The starting design is a 77-residue minibinder that lays its first strand alongside a strand of its target, the hydrogenase maturation factor HypA from Pseudomonadota.

Target sequence: MHELSVCLSLINQVQQHTKEQGAQRVSSIQLSVGPLSGVEIPLLKNAFSLCHKGTVAEGASLEISVPQVKVECDDCEMTSEVTPNNLTCPNCLNWRTRLIQGDELMLLRLEFALSLPINSPFKVNKPWSVK

Starting binder: GPPASEELATLRVRFSLPRPGADEDDEPEITVSALRMSAARFEELRRRYREARRDPRYRGLGPVALLFRVARAVLAQ

Computed backbone of the complex, before any changes:
Amino acid sequence: MHELSVCLSLINQVQQHTKEQGAQRVSSIQLSVGPLSGVEIPLLKNAFSLCHKGTVAEGASLEISVPQVKVECDDCEMTSEVTPNNLTCPNCLNWRTRLIQGDELMLLRLEFALSLPINSPFKVNKPWSVK
Amino acid sequence: GPPASEELATLRVRFSLPRPGADEDDEPEITVSALRMSAARFEELRRRYREARRDPRYRGLGPVALLFRVARAVLAQ
Repeated sequence: MHELSVCLSLINQVQQHTKEQGAQRVSSIQLSVGPLSGVEIPLLKNAFSLCHKGTVAEGASLEISVPQVKVECDDCEMTSEVTPNNLTCPNCLNWRTRLIQGDELMLLRLEFALSLPINSPFKVNKPWSVK
Repeated sequence: GPPASEELATLRVRFSLPRPGADEDDEPEITVSALRMSAARFEELRRRYREARRDPRYRGLGPVALLFRVARAVLAQ
């Protein structure tokens, strides 16, 4: 199954990043899956539900974004959002367009989390960079 | 119990990967944030993490492993 292969490759990438950062497990994985990627999102989620166990991704949330399909017209050079089943330029009404977004399968973000008991439940949300 | 909100602090390390092919430098952006942790304690964590990064005892430890080790030490006090 194509989505199973994609899932195993994803988990391998996640494991490599997790190891590089010194973490043991990832808590969240965010993907971009384009409408023209050839990946069926429900099947990918299903494959992940089977593949995550025993890996660094065990119990992780899998969050999937679906980007807009965008083309660039060869004639008028405009970039336009189009539907996955009609890639014609909405300005020129011609078929001579190039796909610039909508076929990707891309790992956007990973999140590692540590939950700790504390006595002071004040919320703090001033992020800082690790550089 | 259910009447109290979460009493756990959550420390989150987020890696935002660059878009493929858009930049030849593939350095991820790494951001640390916290939920249910005081500003004073979060700043102490940041300070102690910076010190630990310079400490040769932790050479070779990945950034997330180091941060989580420091966080456990800060909260054990």

Backbone hydrogen bonds join the binder's first strand and the loop after it to the target from L108 to L116. The binder's second helix rests against target Q21, F112 and L114, while its second strand and first helix hold the target's tail around W128 and V130. Every structure and binding effect described here is computed, not measured. Each trial mutates the current lead, initially this design, and is compared with it.

What happens with L35D/V64I? Binder L35, in the second strand, has no lasting target contact, while V64, in the second helix, touches target Q21, A23 and F112.

Prediction: Computed binding is essentially unchanged, and neither mutation is kept. D35 also finds no partner. I64 still touches Q21 and F112 but loses A23 and a backbone bond to Q21, while contacts with target N125 appear elsewhere.

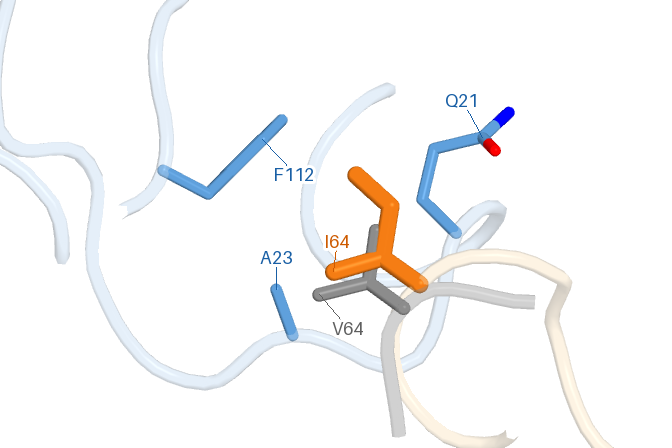
V64I beside target Q21, A23 and F112, with the old side chain gray, the new one orange and target residues blue. These views use one predicted model apiece and draw its polar contacts as dashes; the text goes by what most predictions agree on, which may be fewer bonds.

What does E7L/V32I do? Binder E7, in a loop, grazes target L116, P117 and I118. In the second strand, V32 meets target W128 through packing and a backbone bond.

Prediction: The pair leaves predicted binding about the same and is set aside. L7 gains a backbone bond to I118, and I32 holds W128 much as valine does.

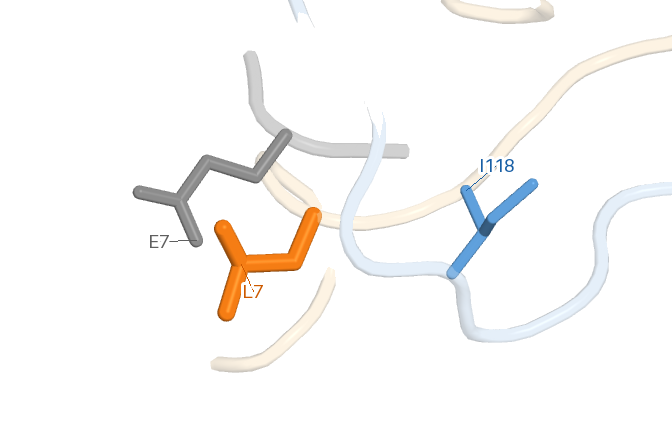
E7L next to target I118.

How does M37E fare? This binder loop residue forms backbone hydrogen bonds with target F122 and V124.

Prediction: Computed binding goes down sharply, so methionine stays. E37 bonds to target N125 instead. A charge may be unwelcome beside the target's tail, though backbone contacts alone do not explain so large a loss.

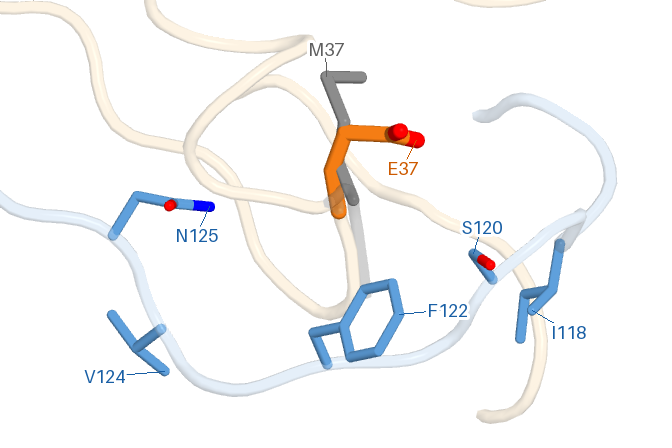
M37E among target I118, S120, F122, V124 and N125.

What about L17S/Y49L? Binder L17, just past the first strand, nestles against target H17, L107 and L108. Y49, in the first helix, lies against target W128 and V130.

Prediction: Predicted binding is far weaker, and the pair is dropped. The variant cannot be placed reliably on the target. Lost hydrophobic packing is a plausible cause, but either mutation or both could be responsible.

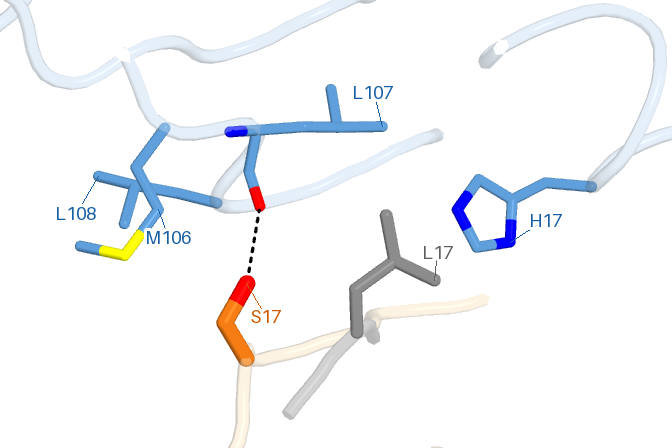
L17S with target H17, M106, L107 and L108.

What does V64I do alone? The binder's valine sits against target Q21, A23 and F112, with a backbone bond to Q21.

Prediction: Computed binding holds level, and valine stays. I64 keeps all but the A23 contact, suggesting that an extra methyl group fits but adds little.

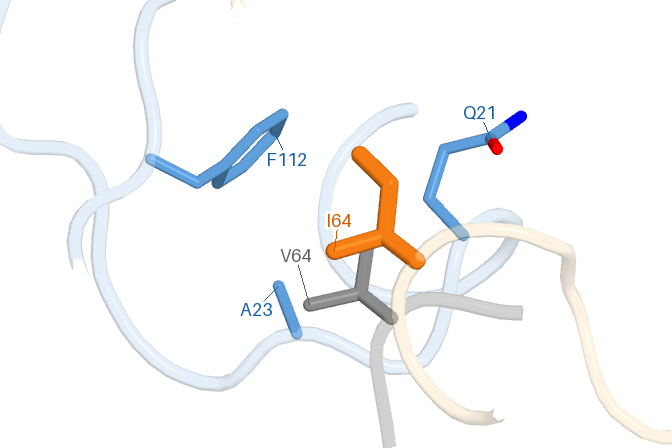
V64I near target Q21, A23 and F112.

And L17A/V64I? Binder L17 touches target H17, L107 and L108, while V64 touches target Q21, A23 and F112.

Prediction: This pair is predicted to weaken binding greatly and is discarded. A17 keeps the backbone bond to L108 but packs only against L107, while I64 retains valine's contacts. Since V64I alone is neutral, L17A is the likely cause, with alanine probably too short to cover this patch.

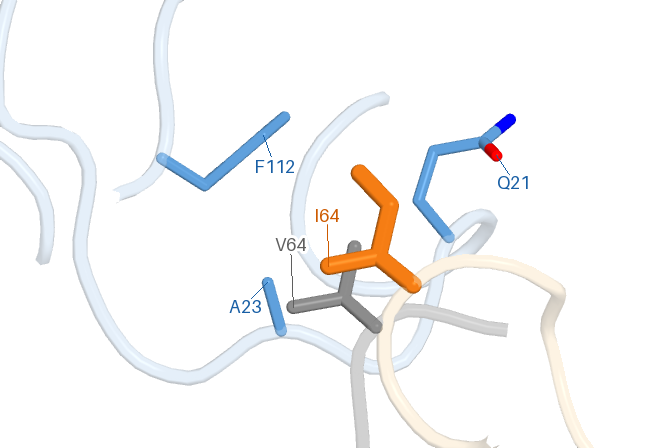
V64I with target Q21, A23 and F112.

How does E7A play out? The binder's loop glutamate only brushes target L116, P117 and I118.

Prediction: Predicted binding is effectively unchanged, so E7 remains. Like leucine earlier, alanine makes a backbone bond to I118 with no evident benefit.

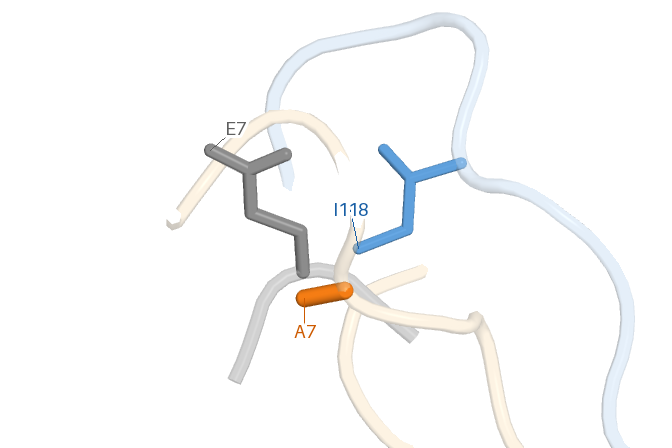
E7A beside target I118.

What follows from F42L? Binder F42, in the first helix, leans on target V124 and W128.

Prediction: Computed binding goes down, and phenylalanine is retained. L42 makes no persistent target contact, and binder V64 loses touch with target A23. Leucine probably lacks the reach and flat face that let an aromatic ring meet the tryptophan.

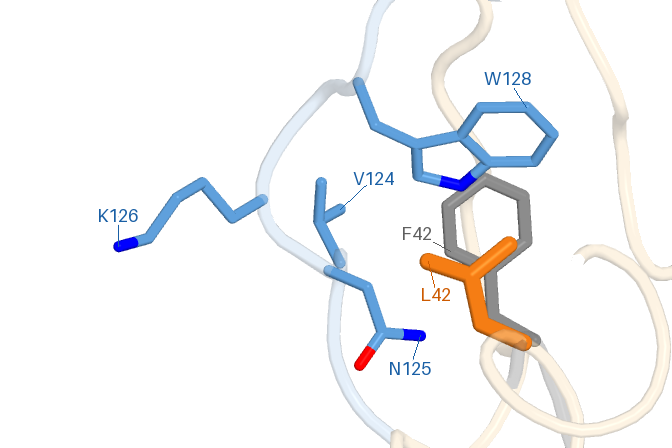
F42L near target V124, N125, K126 and W128.

What is the effect of L8E? In the binder's first strand, L8 rests on target L116 and P117.

Prediction: There is no real change in predicted binding, and leucine stays. E8 only skims target S115, L116 and I118, while binder S33 picks up target P127. Hydrophobic packing here appears dispensable.

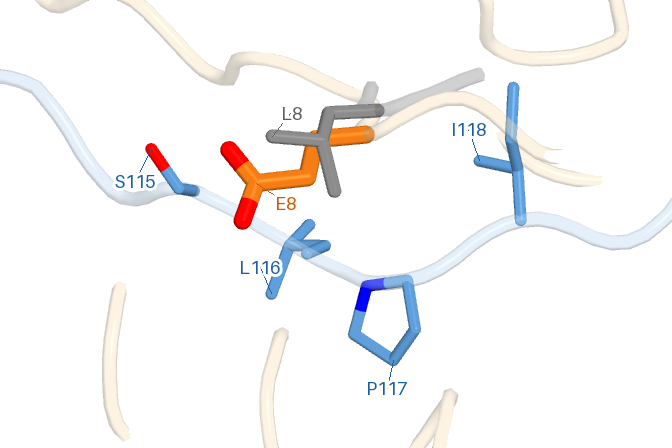
L8E alongside target S115, L116, P117 and I118.

What does F15M/S16D do? Both sit in the binder's first strand, F15 against target Q21 and F112, and S16 against target R109.

Prediction: Predicted binding is improved, and this variant becomes the current lead. M15 keeps the old contacts, including a backbone bond to target L110, and adds packing with target H17 and L110. D16 forms a salt bridge with R109, and binder R19 reaches target M106. Flexible methionine may fit the surface better, and aspartate complements arginine's positive charge, but their contributions cannot be separated.

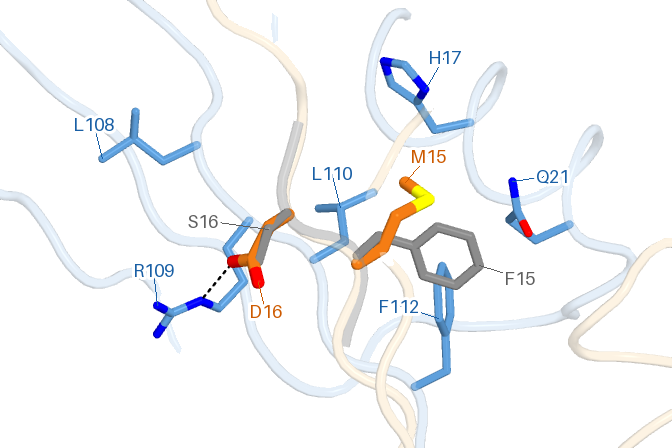
F15M/S16D among target H17, Q21, L108, R109, L110 and F112.

How does I30L fare? Binder I30, in the second strand, touches target V130 and pairs with its backbone.

Prediction: Computed binding goes up, so I30L joins F15M/S16D in the current lead. L30 preserves the hold on V130 and also reaches target Q21, while binder E7 gains a backbone bond to target I118. Leucine branches farther from the backbone, which may let it bridge the target's tail and helix.

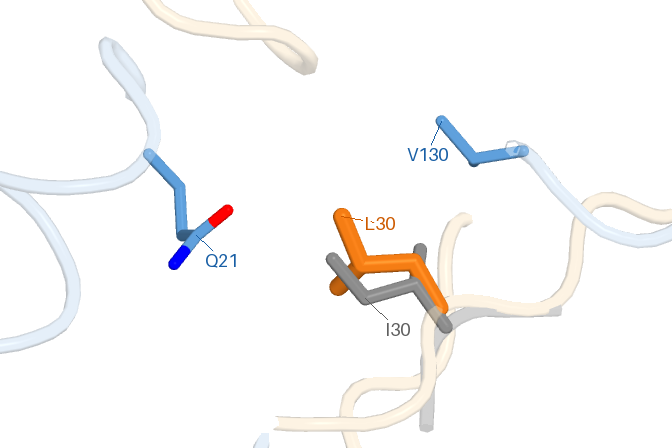
I30L with target Q21 and V130.

What comes of S38Y/F42N? In the current lead, loop residue S38 lightly contacts target F122 and N125, and F42 presses against target N125 and W128.

Prediction: Predicted binding is greatly reduced, and both mutations are dropped. No trustworthy pose emerges, so the new contacts are unknown. A cost for removing the ring would agree with F42L, but the bulky tyrosine may also interfere.

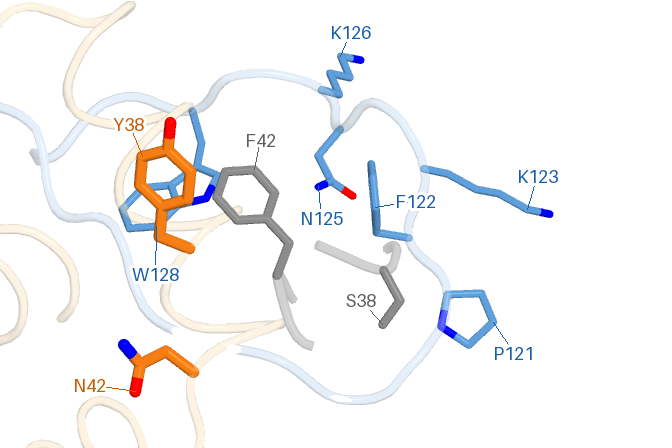
S38Y/F42N laid onto the earlier design's pose, near target F122, K123, N125 and W128.

What about L8F? Binder L8 now touches just target P117.

Prediction: Computed binding stays about level, and the mutation is not kept. F8 spreads across target S115, L116 and P117, a reminder that broader contact need not mean stronger predicted binding.

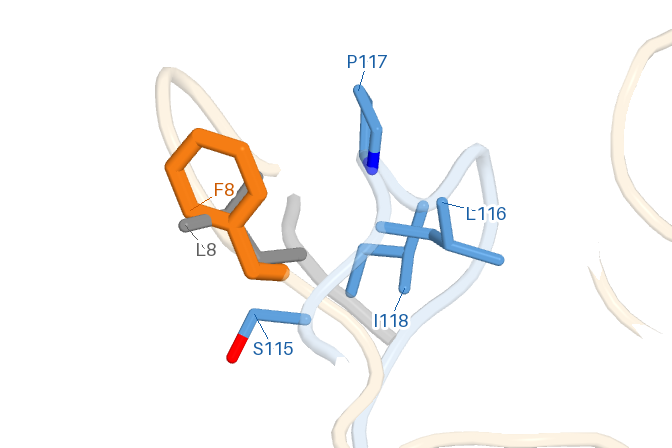
L8F beside target S115, L116, P117 and I118.

What happens with R36G? This binder loop arginine makes glancing contact with target I118, F122 and K123.

Prediction: Predicted binding is much the same, so the current lead stands. G36 grazes only I118, suggesting that the long side chain contributes little.

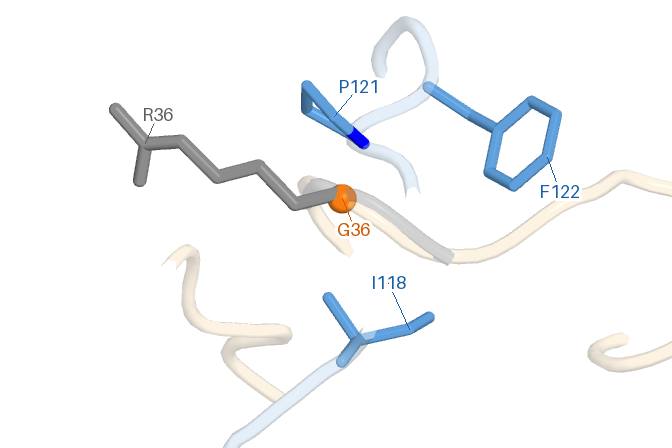
R36G near target I118, P121 and F122.

How does E6D play out? Binder E6 lies in a loop, without a regular partner on the target.

Prediction: The shorter acid leaves computed binding about where it was and is not adopted. D6 brushes target I118, and binder L8 slips off target P117, apparently at no cost.

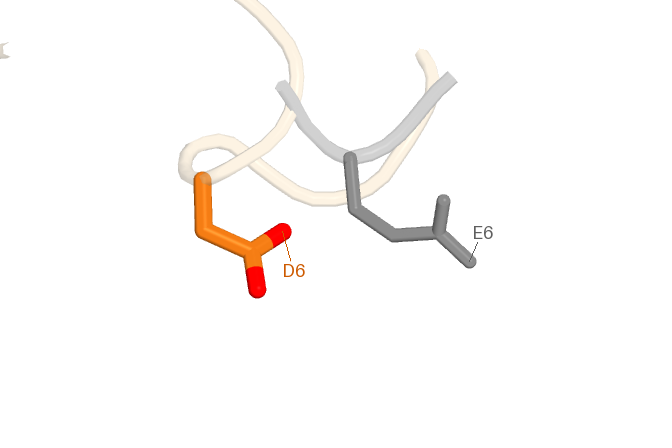
E6D with the old binder laid onto the new pose and no target residue close enough to draw.

What does P3E/L8F do? Binder P3, in the opening loop, and L8 both touch target P117.

Prediction: Predicted binding is practically unchanged, and neither mutation is carried forward. E3 loses steady contact, while F8 again covers target S115, L116 and P117. As L8F alone is neutral, the proline's contact seems expendable.

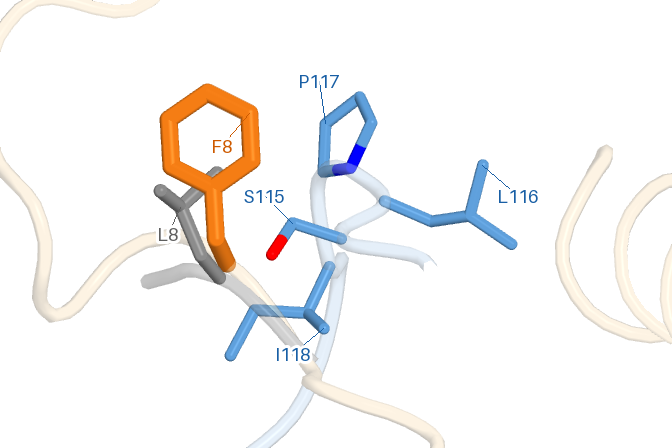
L8F with target S115, L116, P117 and I118.

What is the effect of L30E? Binder L30 spans target Q21 and V130 and bonds to the V130 backbone.

Prediction: The mutation is predicted to weaken binding, so leucine stays. E30 has no stable target contact, although binder L8 gains target S115 and binder R14 forms a salt bridge with target E111. A charged group is probably a poor match for the nonpolar V130.

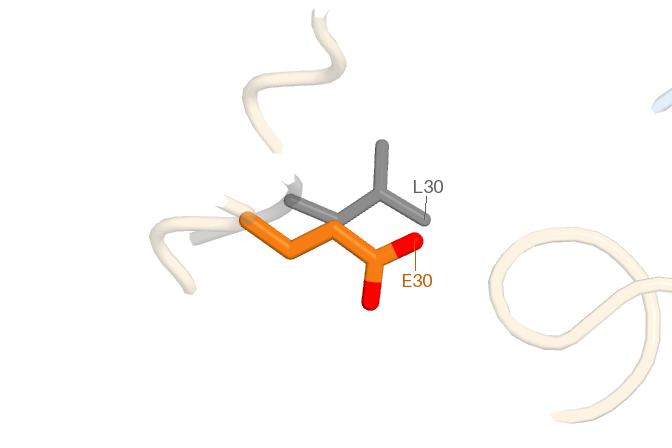
L30E with the old binder laid onto the new pose and no target residue near enough to show.

The best design overall carries F15M/S16D/I30L, and its predicted binding is far stronger than the starting design's, with a confidently modelled interface.

Final binder: GPPASEELATLRVRMDLPRPGADEDDEPELTVSALRMSAARFEELRRRYREARRDPRYRGLGPVALLFRVARAVLAQ

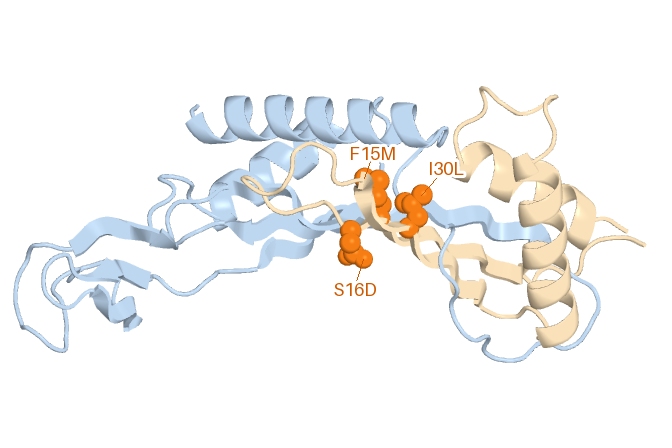
The final complex, with the target pale blue, the binder pale orange and the F15M/S16D/I30L side chains as orange spheres.

For this target, the predictions favor a binder that pairs backbone to backbone with the L108 to L116 strand while gripping the tail. Along that strand, they prefer binder M15 and D16 together, a flexible hydrophobic side chain beside an acid facing target R109, followed by a leucine at 17 to cover target H17, L107 and L108. At the tail, they favor an aromatic ring at binder position 42 against target W128, and leucine at 30 linking target V130 to Q21.

The substitutions tried at binder positions 3, 6, 7, 8, 32, 35, 36 and 64 appear to matter little. The predictions argue against glutamate at 30 or 37, against removing the ring at 42 and, less directly, against a small side chain at 17.